Substitutions in an antibody Fv modelled against a DUF2442 domain-containing protein

The target was a DUF2442 domain-containing protein from Granulicella sp. 5B5, possibly a single domain of it. Its site combined acidic loop and helix residues with exposed strands and a glycine- and proline-rich loop.

Target sequence: MLHEGNEMVETTDEELAAALERMRQEPEEPHIVEADYQRDLELFILKLSDGRRLVLPRENLQGVADATQEQAADFNIQAPGGPMGTRIWWPQLDDGMSVEGLLEGRTGNEKWMAKIQRRDAAA

Starting Fv: VH: EVQLVESGGGLIQPGGSLRLSCAASGFTFSDFYMSWVRQAPGKGLEWVSVISRRGYTYYADSVKGRFTISRDNSKNTLYLQMSSLRAEDTAVYYCARFNDWGIDYWGQGTMVTVSS VL: DIQMTQSPFTLSASVGDRVTITCRASQSVNIWLNWYQQKPGKAPKLLIYAASKLQSGVPSRFSGSESGTDFTLTISSLQPEDFATYYCQQLSSYPFTFGQGTKVEIK

All structures and outcomes came from computational prediction, and none was measured. Binder residues are prefixed HC (heavy chain) or LC (light chain), and unprefixed residues belong to the target. Numbering is sequential along each chain. Each candidate was compared with the parent sequence, the best design up to that point.

HC S52E + Y56T + D100Y was predicted to be deleterious, and no reliable pose emerged. In the parent, HC Tyr56 in CDR-H2 lay against the Pro27–Pro30 loop, HC Ser52 grazed Glu29, and HC Asp100 in CDR-H3 formed a salt bridge with Arg87. Losing the ring and the bridge, or adding an acid near Glu29, could each have contributed.

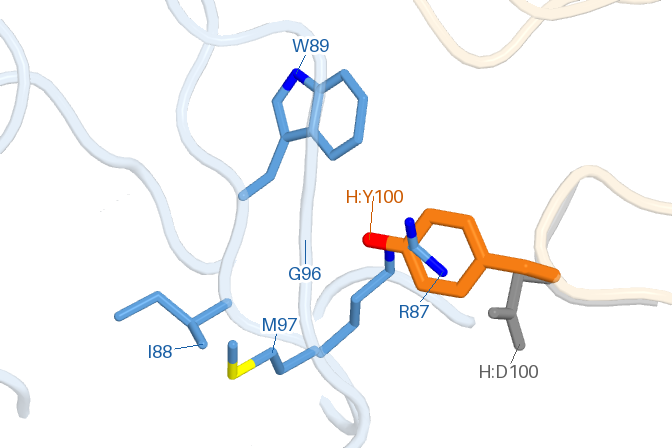
HC D100Y overlaid on the parent pose near Arg87, Trp89 and Met97, with the old side chain gray, the new one orange and target residues blue. Dashes in these pictures mark polar contacts in a single prediction; the discussion ignores those that don't recur across predictions.

Computed binding went down with HC Y33V + LC I31L. HC Tyr33 in CDR-H1 had hydrogen-bonded to Glu29, which a valine side chain cannot do, while LC Ile31 in CDR-L1 had only brushed Trp89. The candidate could not be placed with confidence, so its contacts were unknown.

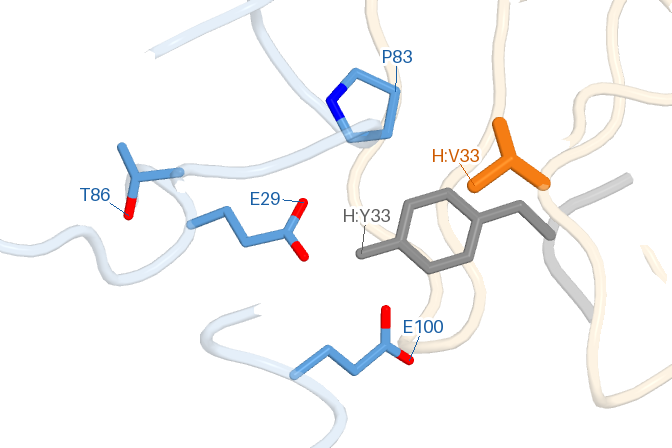
HC Y33V with target Glu29, Pro83, Thr86 and Glu100.

HC D100I + LC K53P + Y94E gave a predicted loss and an uncertain pose. It removed the charges pairing HC Asp100 with Arg87 and LC Lys53, in CDR-L2, with Asp94. It also replaced the CDR-L3 ring of LC Tyr94, which had rested on Gly81 and Gly82, with a carboxylate probably ill suited to that surface.

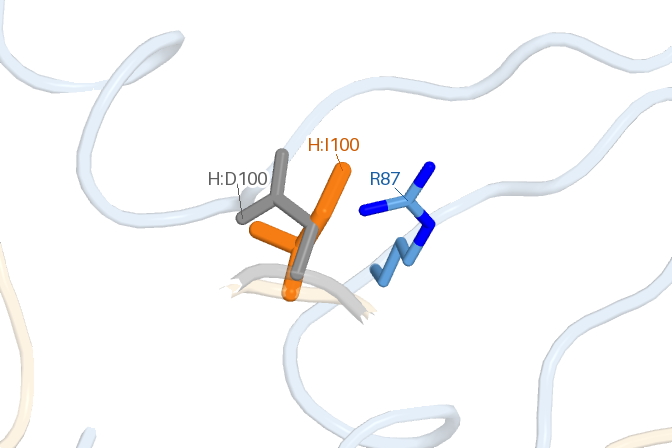
HC D100I overlaid on the parent pose beside target Arg87.

Predicted binding was weaker for HC Y33D + Y56F. Both positions lost a hydroxyl, including the one through which HC Tyr33 presumably bonded to Glu29, although HC Phe56 retained a ring that could cover Pro27–Pro30. Without a dependable model of the complex, neither substitution could be singled out.

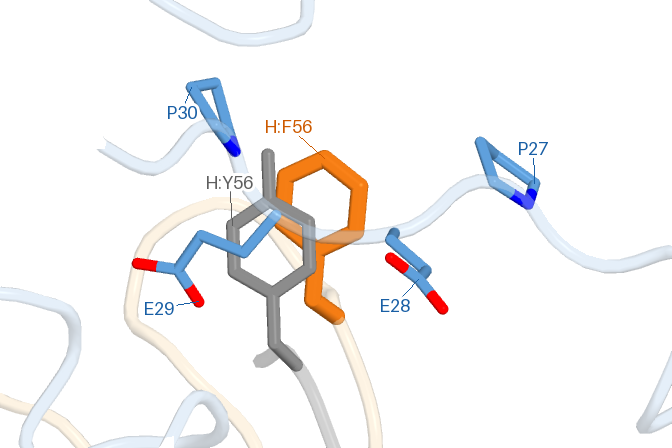
HC Y56F with target Pro27, Glu28, Glu29 and Pro30.

HC Y33F + S52A was predicted to destabilize the complex, and its pose was unresolved. These conservative substitutions removed the hydroxyl from HC Tyr33, a hydrogen-bond partner of Glu29, and from HC Ser52, which lay at the edge of the same glutamate. The result suggested that polar groups mattered here in this parent.

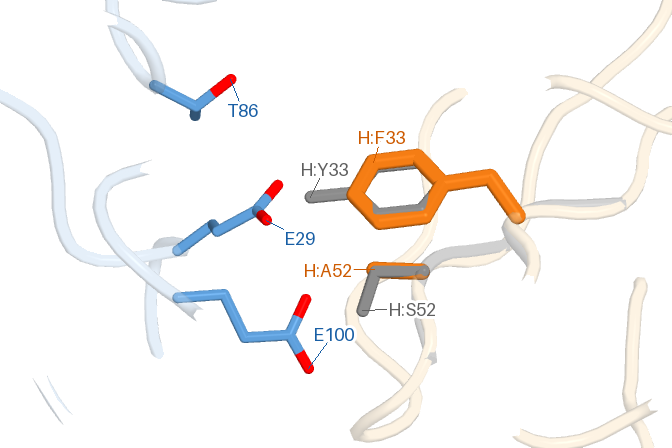
HC Y33F + S52A overlaid on the parent pose near target Glu29, Thr86 and Glu100.

For HC Y56N + LC K53H + Y94F, computed binding fell, with no trustworthy placement. Asparagine offered less surface to Pro27–Pro30 than HC Tyr56, and a mostly neutral histidine was unlikely to preserve the salt bridge from LC Lys53 to Asp94. LC Phe94 kept the ring that had faced Gly81 and Gly82.

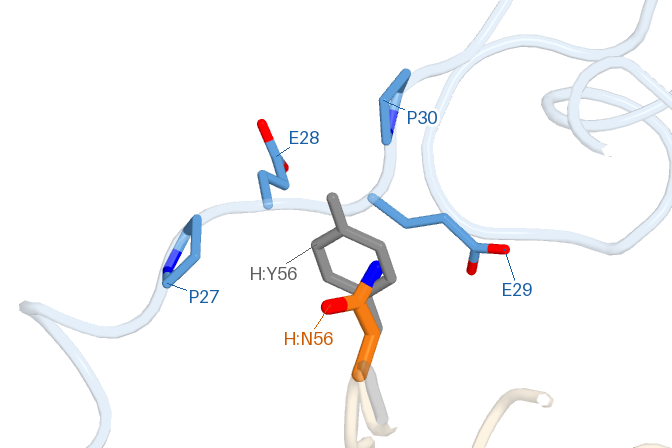
HC Y56N overlaid on the parent pose against target Pro27–Pro30.

HC T57H + D100Q + LC Y94H produced a predicted gain and became the parent sequence. In CDR-H2, HC His57 hydrogen-bonded to Glu26, which the shorter threonine had scarcely reached. HC Gln100 gave up the salt bridge and only skimmed Met84 and Arg87, and LC His94 held no consistent contact. The new hydrogen bond was a plausible source of the gain, though it was not tested alone.

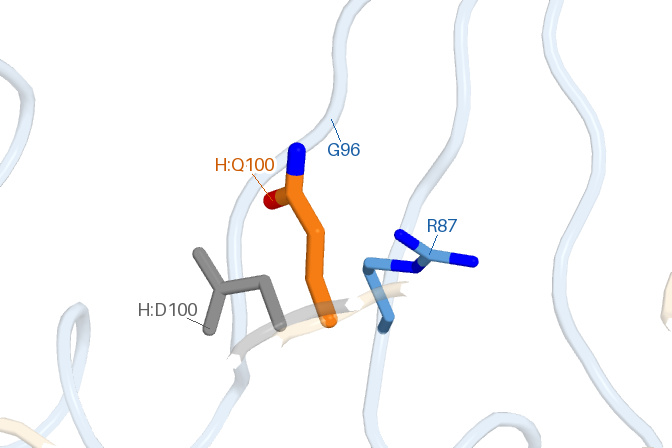
HC D100Q with target Arg87 and Gly96.

Predicted binding was much weaker with HC R53K + Y56N, which lacked a credible pose. HC Arg53 in CDR-H2, originally paired with Glu100, sat near the like-charged Arg106 in this parent, and lysine retained that charge. Removing the HC Tyr56 ring from Pro27–Pro30 again accompanied a loss, suggesting that the loop favored a broad side chain.

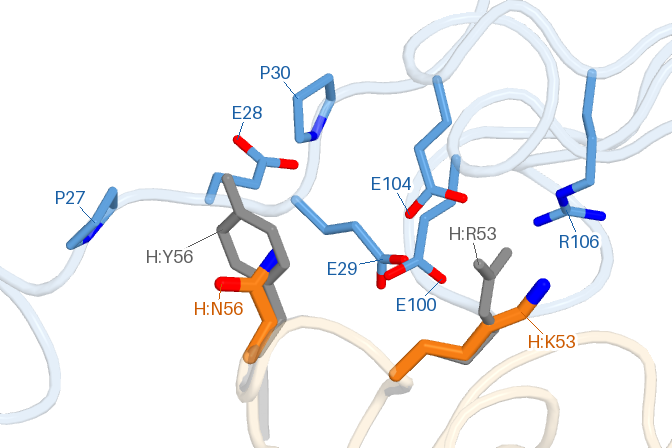
HC R53K + Y56N overlaid on the parent pose near target Pro27–Pro30, Glu100, Glu104 and Arg106.

HC Y33D + R53G + Q100L was predicted to be beneficial and was carried forward. The pose shifted, and HC Leu100 settled against Arg87, Gly96, Met97 and Ser98, with a backbone hydrogen bond to Arg87. HC Gly53 shed the charge near Arg106 and bonded to Glu100 through its backbone. HC Asp33 exchanged the Glu29 hydrogen bond for packing on Met84 and a bond to its backbone, despite lying near the acidic Glu100.

Elsewhere, HC Asp31 gained a salt bridge with Arg106, while HC Tyr56 left Pro27 and the framework residue HC Ser84 lost its hydrogen bond to Thr11. Since HC Y33D had also appeared in a losing candidate, its effect probably depended on the surrounding substitutions.

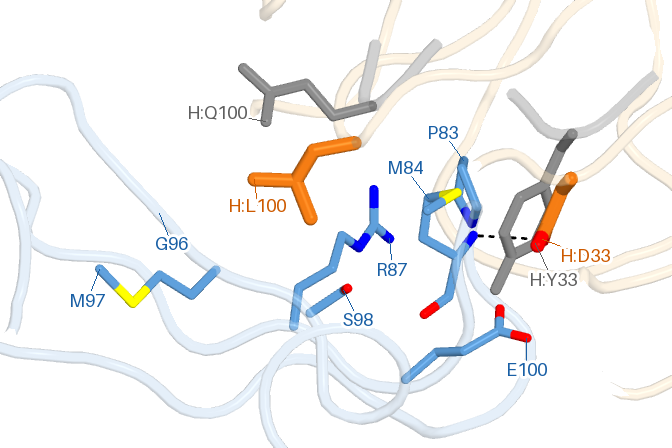
HC Y33D + Q100L with target Met84, Arg87, Gly96–Ser98 and Glu100.

HC Y58L + L100N + LC S92T led to a large predicted loss and no settled pose. Leucine could not reproduce the hydrogen bond from HC Tyr58, in CDR-H2, to Glu29, and asparagine offered less nonpolar surface than HC Leu100 to Arg87 and Gly96–Ser98. LC Ser92 in CDR-L3 had made only marginal contact with Gly81 and Gly82.

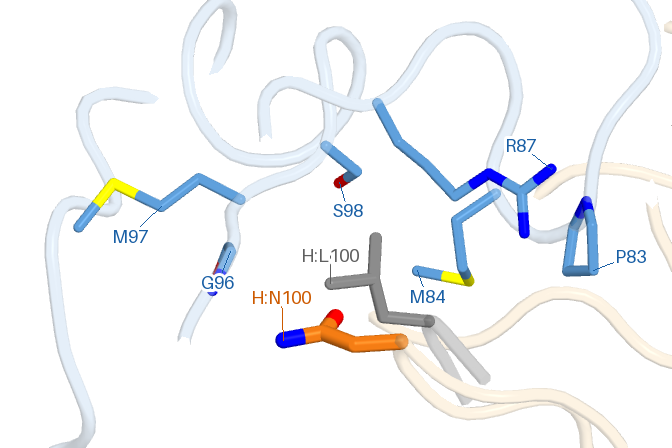
HC L100N overlaid on the parent pose near target Arg87 and Gly96–Ser98.

Computed binding went up with HC D31E + LC S93A, and both substitutions were kept. In a shifted pose, HC Glu31 in CDR-H1 preserved the packing and salt bridge with Arg106 but avoided the aspartate's close approach to Glu104. Its extra length may have eased that repulsion. LC Ala93 made no lasting contact, whereas the serine had grazed Gly81.

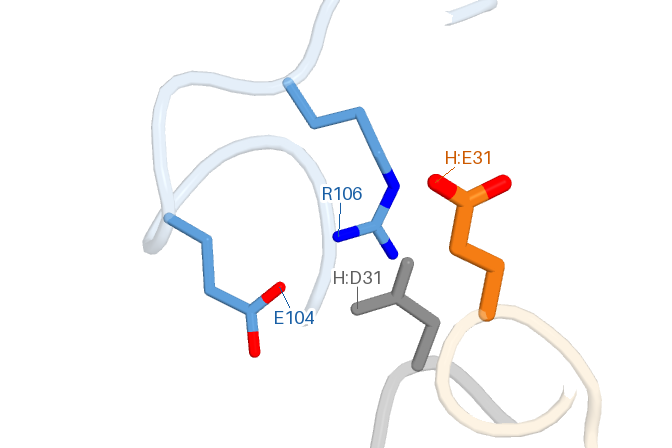
HC D31E with target Glu104 and Arg106.

HC L100W + LC W32F + S92L was predicted to destabilize the complex substantially. HC Trp100 still met Arg87, Trp89 and Gly96 but traded Met97 for Asp95. In CDR-L1, LC Phe32 kept Gln78 but lost the tryptophan's contacts with Pro80 and Trp89, and LC Leu92 remained peripheral. As the pose moved, packing of HC Glu31 on Arg106 and HC Phe98 on Gly81 disappeared. New contacts from LC Lys53 to Trp89 and LC Phe96 to Pro83 apparently did not compensate.

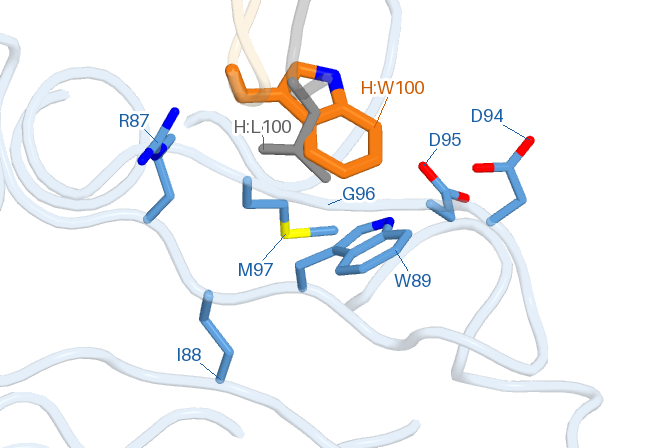
HC L100W with target Arg87–Trp89 and Asp94–Met97.

Computed binding dropped sharply for HC H57G + L100D + LC F96H, leaving the pose undetermined. Glycine removed the HC His57 side chain that had bonded to Glu26, and histidine made the CDR-L3 ring on Gly81 more polar. Aspartate at HC position 100 had paired with Arg87 in the starting design, but here it replaced a leucine that also contacted Trp89, Gly96 and Met97, where a charge may have fitted poorly.

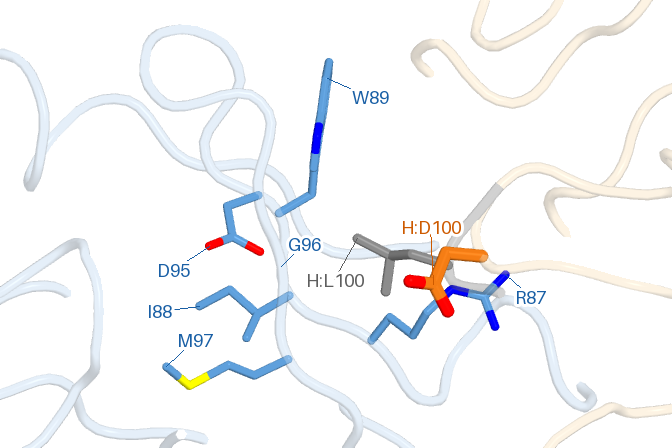
HC L100D with target Arg87–Trp89 and Asp95–Met97.

Predicted binding was stronger with HC F98V + G102L + LC H94Y, which became the parent sequence. The restored LC Tyr94 covered Gly82 and Pro83, as the histidine had come to do. Neither new CDR-H3 residue contacted the target consistently, although HC Phe98 had lain against Pro80 and Gly81 and HC Gly102 had brushed Pro80. With a shift in pose, HC Ser84 regained its bond to Thr11 and HC Leu100 stopped packing on Arg87. These contacts did not clearly explain the gain.

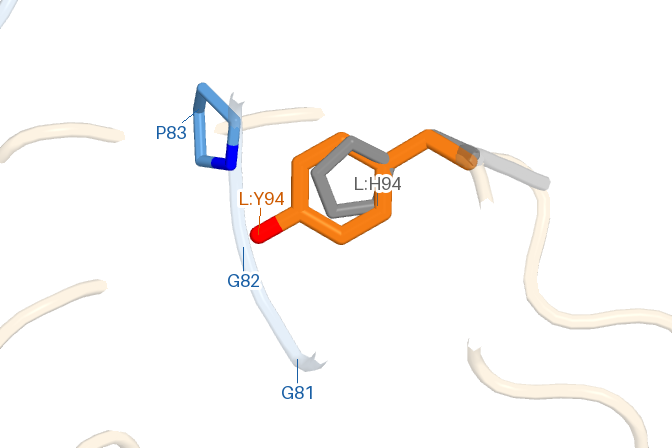
LC H94Y with target Gly81, Gly82 and Pro83.

HC Y58G + LC L91G + S92A was predicted to be strongly deleterious and yielded no convincing pose. HC Tyr58 had both hydrogen-bonded to Glu29 and rested on Pro83, and glycine could replace neither side-chain contact. LC Leu91 had formed a backbone-to-backbone hydrogen bond with Gly81, which a more flexible glycine might have loosened. LC Ser92 had only skirted Pro80.

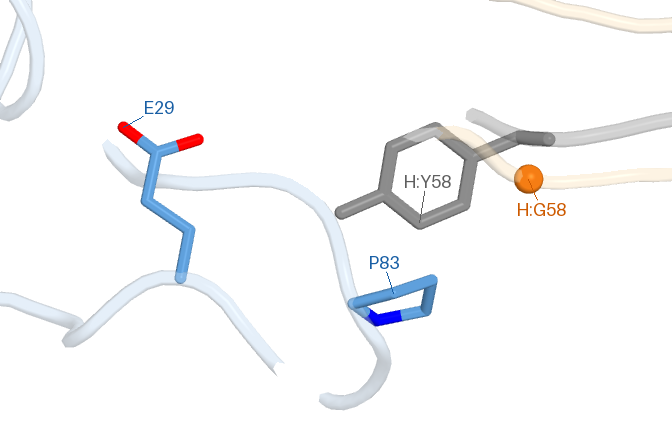
HC Y58G with target Glu29 and Pro83.

The best design overall carried HC D31E + Y33D + R53G + T57H + F98V + D100L + G102L and LC S93A. Its predicted binding was much stronger than that of the starting Fv, and its interface was modelled with confidence.

Final Fv: VH: EVQLVESGGGLIQPGGSLRLSCAASGFTFSEFDMSWVRQAPGKGLEWVSVISGRGYHYYADSVKGRFTISRDNSKNTLYLQMSSLRAEDTAVYYCARVNLWLIDYWGQGTMVTVSS VL: DIQMTQSPFTLSASVGDRVTITCRASQSVNIWLNWYQQKPGKAPKLLIYAASKLQSGVPSRFSGSESGTDFTLTISSLQPEDFATYYCQQLSAYPFTFGQGTKVEIK

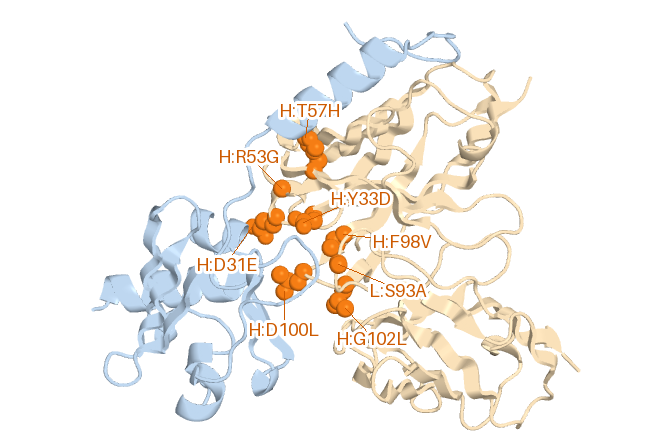
The whole final complex, with the target pale blue, the binder pale orange and side chains that differ from the start as orange spheres.

Because substitutions were always combined, individual preferences remained inferences. Along the target's Glu26–Pro30 loop, the predictions favored rings able to pack or donate hydrogen bonds: HC Tyr56 over Glu28–Pro30, HC His57 at Glu26 and HC Tyr58 at Glu29. They favored acids at HC Glu31 and Asp33, the former against Arg106 and the latter finally paired with Arg87, though still near Glu100. HC Ser52, Gly53 and Arg54 supplied hydrogen bonds to Glu100, and HC Arg54 also formed a salt bridge with Glu104.

On the strands and the Pro80–Pro83 loop, the predictions favored leucine at HC position 100 against Gly96–Ser98 and large aromatics, HC Trp101 and LC Trp32, against Pro80 and Trp89. LC Tyr94, LC Phe96 and the LC Leu91 backbone held Gly81–Pro83. They argued against replacing HC Tyr56 or Tyr58, shrinking LC Trp32, placing positive charge near Arg106, and exchanging HC Leu100 for a short polar residue or a bulky tryptophan.